# Recognition along a strand of SecB

The only cysteine in the target, preprotein translocase subunit SecB from Planococcaceae, lay in a strand that paired with the first strand of a 67-residue minibinder. The binder's helix rested alongside.

Target sequence: MKDPVIKFKGYSIQQMIYQKVDSKEGSPSSKLNLSCGISEDMKFGKIIITVEFINSEVQILLTVEGLFDVKGVESKESIEEFLTVNGTAIVYPYVRSIMSMVSSLDSNNAIILPTINTTNFID

Starting binder: DKFEFRIRLSIVVERFEDEDGEKVAIIRVRRIDKNGKEKTLELETNLSNKDAYRLGFRLLKELRRMQ

Structure prediction before any mutation:
């Protein structure tokens, strides 16, 4: 019998928090949680990935949910295995991309124009 | 639609300096199956964040096989 066929329907951001941390301490850490869900009629699958990243400057929390159509169903266990591996492989790169983009939004490379002496313009 | 969540997986990487000033990480992985049964592994490593996550995913696979 063939493996289930999953079709990615898209992802949505369920939560996104970017927050400056005032201080100091706490060890830098990161956390990834993954949940795999299956609808009662076994026609839909869902992958939820939450990533938390904390260092001395920022705390980022991101939760992304991916939805899938499922066909070729044998059992919930078969869907679960296939979706956890293959569904995660589809959704996780989006999570990486979003984390990379969010972490780069706060730039120390802002252009700081020099002060100018406008009295030199009117001589 | 209502979804039944049957597997939950977690990887935590926490970084610190040991007494000798070396940067180390603790990797903690956790798997909860459909029956609520939990399995965990924890280890200390000096791997980079990327390699620590890569190891964490491998450890999650090993937890699954230890049933």
């Amino acid at each position: 019998m063939k493996d289930p066929v999953i079709k990615f329907k898209g992802y949505s951001i369920q939560q996104m928090i970017y927050q400056k941390v005032d201080s100091k301490e706490g060890s830098p850490s990161s956390k990834l949680n993954l949940s795999c869900g299956i609808s009662e009629d076994m026609k839909f699958g869902k992958i939820i990935i939450t990533v938390e990243f904390i260092n001395s400057e920022v705390q980022i929390l991101l939760t992304v949910e991916g939805l899938f159509d499922v066909k070729g169903v044998e059992s919930k266990e078969s869907i679960e295995e296939f979706l956890t591996v293959n569904g995660t492989a589809i959704v996780y790169p989006y999570v990486r991309s979003i984390m990379s983009m969010v972490s780069s939004l706060d730039s120390n490379n802002a252009i700081i124009l020099p002060t100018i002496n406008t009295t030199n313009f009117i001589d | 639609d209502k979804f039944e969540f049957r597997i939950r997986l977690s990887i935590v990487v926490e970084r610190f300096e040991d007494e000798d000033g070396e940067k180390v990480a603790i990797i903690r992985v956790r798997r909860i199956d459909k029956n609520g049964k939990e399995k965990t592994l924890e280890l200390e490593t000096n791997l980079s964040n990327k390699d620590a996550y890569r190891l964490g995913f491998r450890l999650l696979k090993e937890l699954r096989r230890m049933q």

All structures and binding changes came from computational prediction, and none was measured. Each mutant was built on and compared with the baseline, the best design to that point.

## The paired strand and its flanks

In V12A+K34R, the binder's strand valine had packed on target K31, and its loop lysine had grazed target E77. Predicted binding was about the same, and neither substitution was kept. Alanine still reached K31, while arginine formed a salt bridge with target E80, perhaps offset by contacts lost at binder R6.

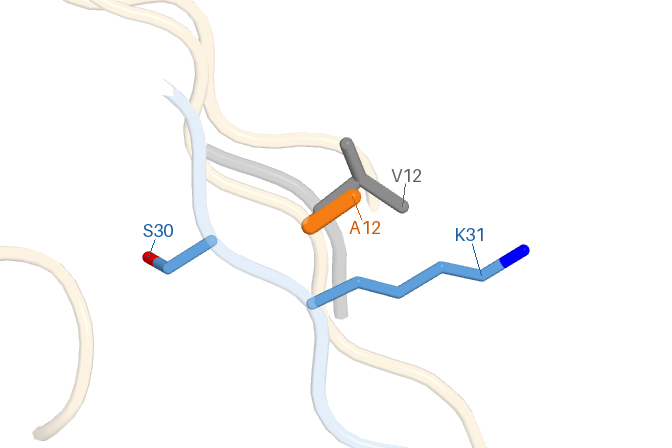
V12A beside target S30 and K31, with the old side chain gray, the new one orange and target residues blue. Here and below, any dashes link polar atoms that lie close in one sampled model; a bond that most other predictions lack is treated as absent in the text.

K2P+R6A+Y53S+R64I replaced a loosely engaged loop lysine, a strand arginine bridged to target E80, and helix residues touching target S30 and E81. The mutant was predicted to bind worse. Binder A6 kept its backbone hydrogen bond, but the salt bridge and the tyrosine's bond to S30 disappeared; either loss could have contributed.

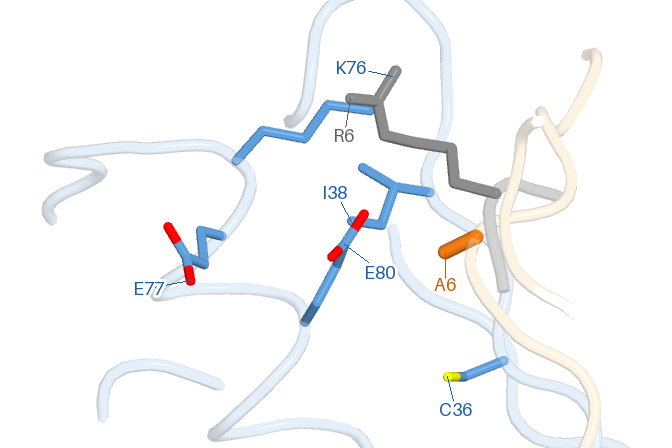
R6A near target C36, K76 and E80.

L9V+R64H altered a strand leucine lying against target L34 and the helix arginine on target E81. A predicted loss followed. Valine retained L34 and reached target F121, and histidine met target D123, but binder F5 and R6 lost packing, a possible cause.

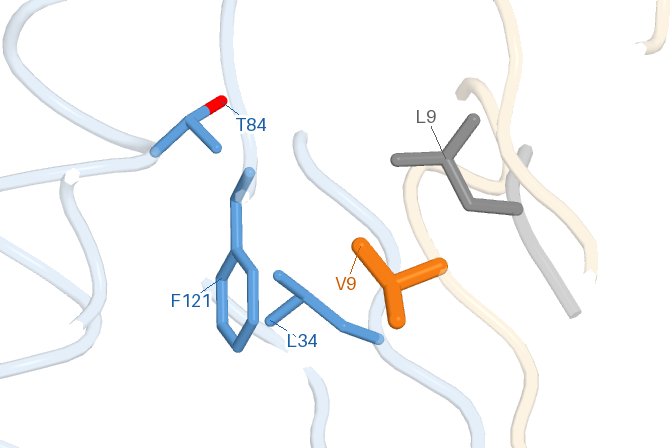
L9V among target L34, T84 and F121.

E4N+R64E changed that arginine again, along with a strand glutamate bonded to the backbone of target I38 and bridged to target K76. Predicted binding fell. Asparagine held neither interaction, and binder E64 faced the like charge of target E81, so frayed pairing and repulsion were both plausible.

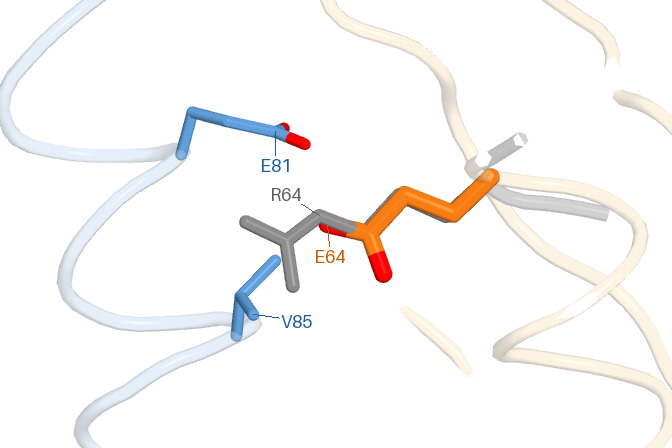
R64E near target E81 and V85, with the old binder overlaid on the new pose.

## The start of the binder's first strand

Before F3I+F5H, binder F3 covered target I38, S39, F44, G45 and K46, while binder F5 lay on target S35 to G37, K46 and I48. The binding prediction hardly moved, and the baseline stood. Isoleucine packed on G37 to S39 and histidine made only glancing contact, suggesting that neither phenylalanine was indispensable.

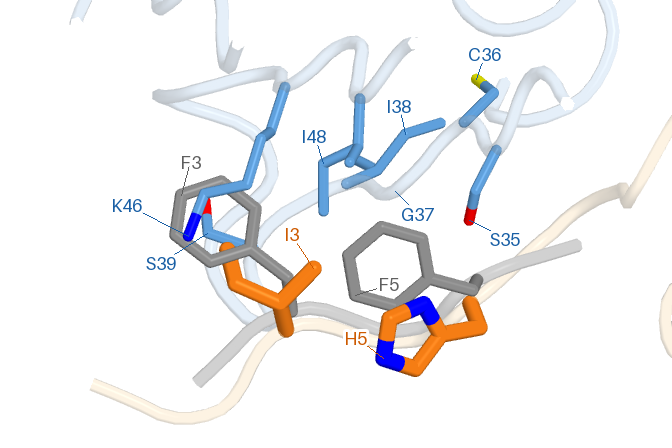
F3I+F5H beside target S35 to S39, K46 and I48.

E4V removed the charge paired with target K76. It was predicted to bind about equally and was not adopted. Valine, well suited to strands, preserved the backbone bond to target I38, and the binder's helix gained packing. The salt bridge appeared expendable.

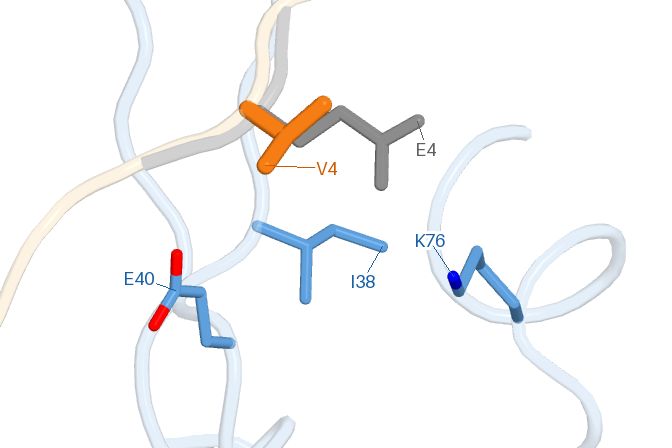
E4V near target I38, E40 and K76.

F5L+N49H exchanged the ring lying over target S35 to G37 and a helix asparagine without a steady partner. This brought a predicted gain and became the baseline. Leucine only brushed target S35 and C36, and histidine target S30, so the contacts did not explain the improvement.

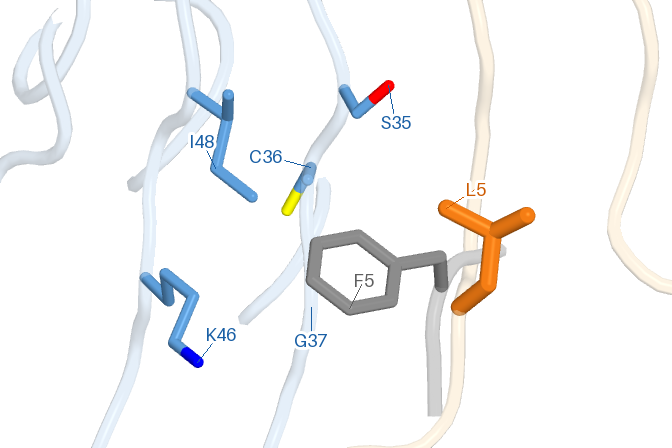
F5L beside target S35 to G37, K46 and I48.

F3E put a carboxylate in place of the ring seated against target I38 and F44. The predicted loss was large. Glutamate found no stable contact, the binder shifted, and backbone bonds to target I38 and C36 broke. Since isoleucine had been tolerated, this patch probably required a nonpolar side chain.

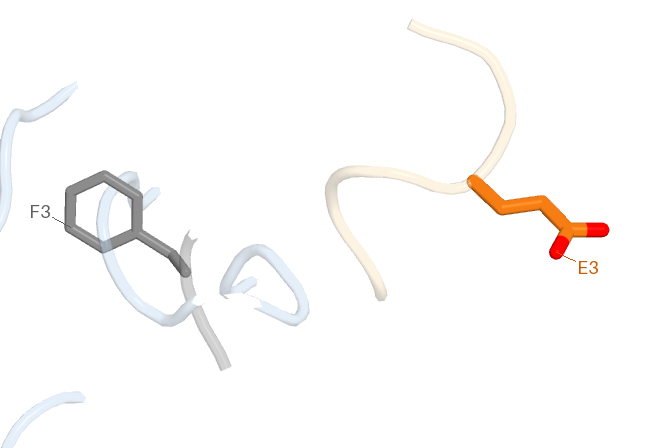
F3E, with the old binder overlaid on the new pose and no target residue close enough to draw.

## Around target C36 and T84

I7L changed a strand residue that packed on target C36 and E80. The mutant was predicted to bind better and was carried forward. Leucine kept the backbone bond to C36 and packed on target T84, perhaps because branching farther from the backbone fitted better against the target's helix.

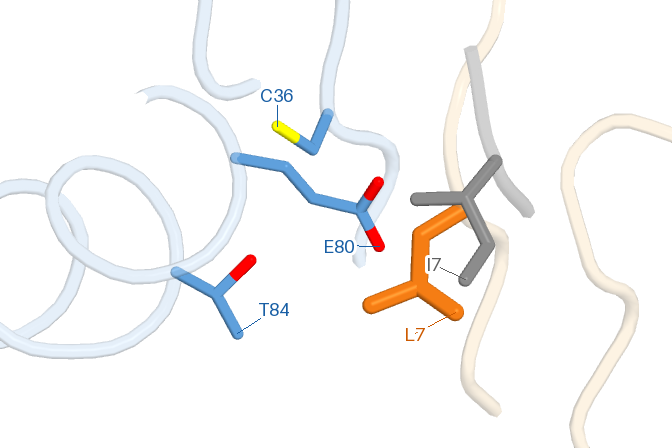
I7L among target C36, E80 and T84.

L60Y enlarged a helix residue that had no consistent target contact. Predicted binding became far worse. Tyrosine merely grazed target T84, while binder E4 lost its backbone bond and binder R6 lost packing, suggesting that the bulk disturbed the strand's seating in this baseline.

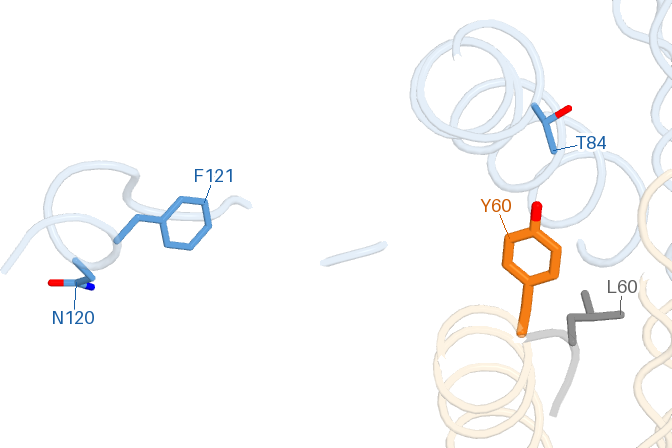
L60Y near target T84, N120 and F121.

R6F+R15S replaced two strand arginines, the first now bridged to target E77 and E80, the second hydrogen-bonded through its backbone to target S27 and P28. A predicted gain made this the baseline. Phenylalanine spread over target C36, G37, I38, E80 and L83, while serine stayed bonded to P28 and packed on it. Nonpolar burial may have outweighed the salt bridges, although neither substitution was tested alone.

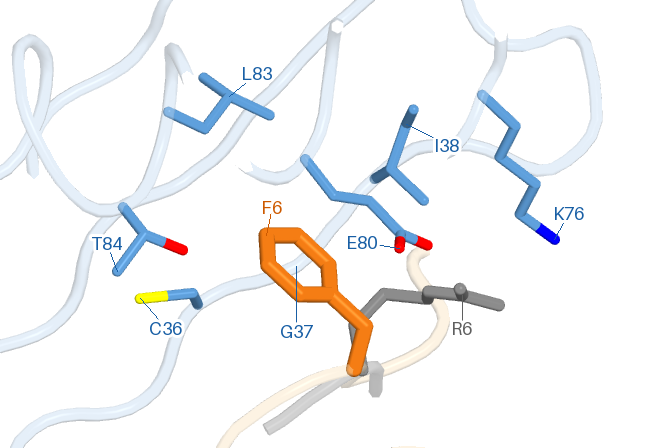
R6F among target C36, G37, I38, E80 and L83.

In L7I+H49Y, the leucine had touched target C36 and T84, and the histidine had come to pack on target P28 and S29 and hydrogen-bond to S30. The result was a large predicted loss. Isoleucine gave up T84, and tyrosine packed on target S30 and F53 without the hydrogen bond. Undoing I7L probably hurt, but the tyrosine's share remained unknown.

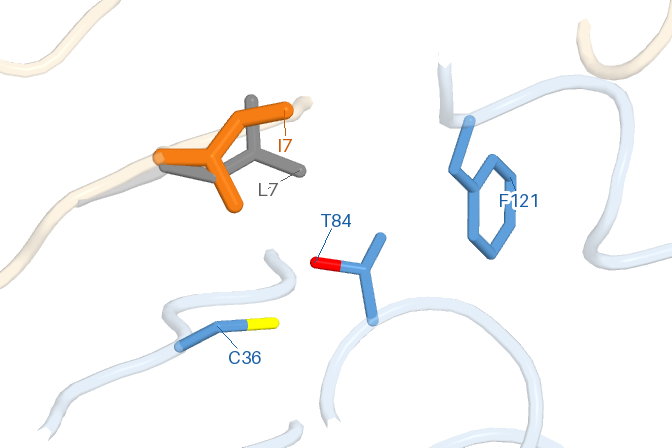
L7I near target C36, T84 and F121.

## The binder's helix and the margins of its strand

D1N+S10T altered the binder's terminal aspartate, close to the like charge of target D41, and a strand serine skimming target L32 and N33. Predicted binding stayed level, leaving the baseline in place. Asparagine had no steady partner, while threonine touched target K31 and bonded to N33. Losing the bridge from binder R31 to target D123 may have cancelled any benefit.

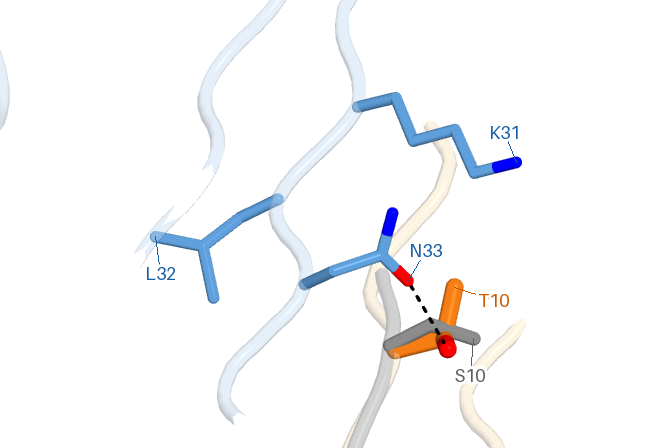
S10T beside target K31, L32 and N33.

F16Y+L60Y changed a strand residue at the fringe of target S27 and the helix leucine, which now packed on target F121. There was no clear predicted change, and the pair was set aside. Binder Y16 remained peripheral, while Y60 reached target N120 and F121. The earlier penalty for L60Y thus seemed to depend on the surrounding sequence.

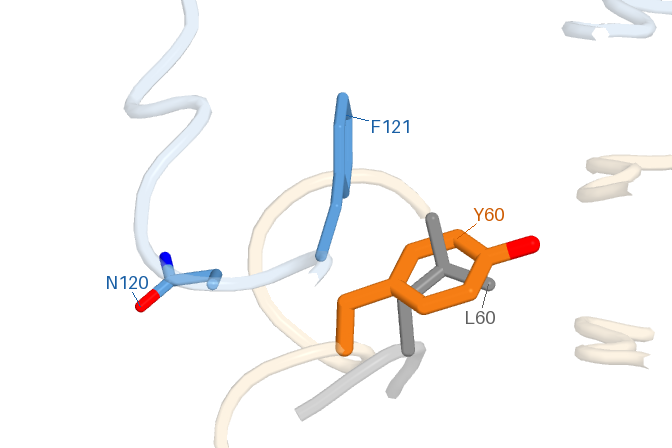
L60Y against target N120 and F121.

D1N+F16Y+Y53I+L60Y revisited the positions near target D41, S27 and F121, and replaced a helix tyrosine lying on target S30, L32, F53, L113 and P114. This combination was predicted to bind better and became the baseline. Isoleucine retained only S30 and P114, but binder I11 gained packing on target L32 and binder K39 bridged to target D123. The other substitutions had appeared in neutral mutants, so a smaller residue 53 may have eased the fit, though joint effects could not be excluded.

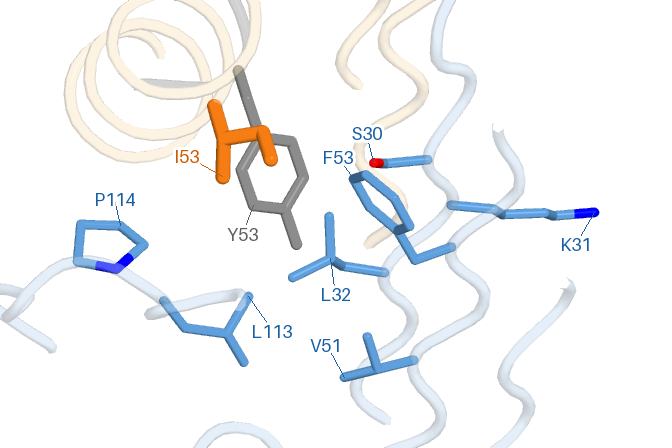
Y53I among target S30, L32, F53, L113 and P114.

E4Q+L9F changed the glutamate bridged to target K76 and the leucine packed on target L34 and F121. Modelled binding was essentially unchanged, and neither was retained. Both positions lost those side-chain contacts but kept their backbone bonds, which may have mattered more.

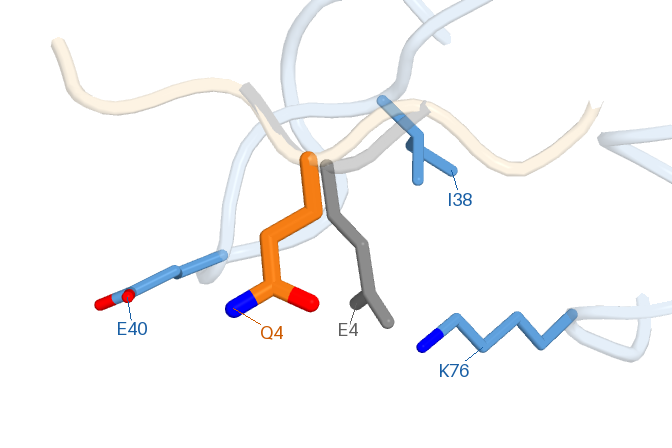
E4Q near target I38, E40 and K76.

## What the site wanted

The best design carried D1N+F5L+R6F+I7L+R15S+F16Y+N49H+Y53I+L60Y and was predicted to bind far better than the start, with a confidently modelled interface.

Final binder: NKFELFLRLSIVVESYEDEDGEKVAIIRVRRIDKNGKEKTLELETNLSHKDAIRLGFRLYKELRRMQ

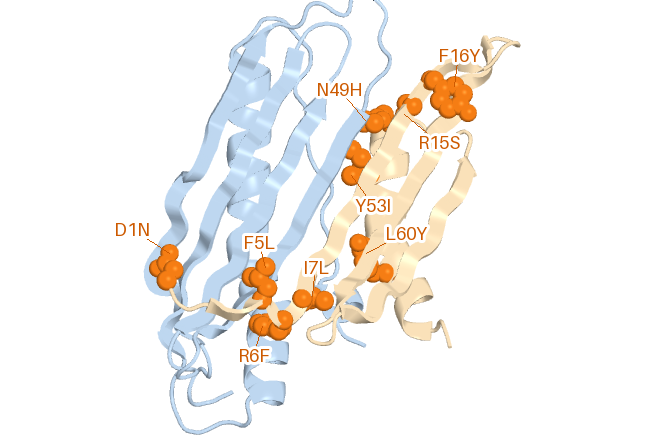
The final complex, with the target pale blue, the binder pale orange and side chains differing from the start as orange spheres.

The predictions favored a binder strand paired along target P28 to E40 and secured by nonpolar side chains. The clearest preferences were a hydrophobic residue at binder position 3 and leucine over isoleucine at position 7. Binder F6 beside the cysteine, H49 bonded to target S30, and a compact I53 also belonged to favored designs, though each arrived with other substitutions. Binder F57 and Y60 supplied aromatic packing around target F121, while binder R31 and K39 offered positive charge to target D123.

Binder position 4 tolerated losing its charge where its backbone bond survived. The predictions argued against glutamate at position 3 and against substitutions that unpaired the strand from target I38. They also suggested caution in replacing binder R64, since every mutant lacking it fared worse, albeit with other changes, and in enlarging position 60, where tyrosine suited only the later backgrounds.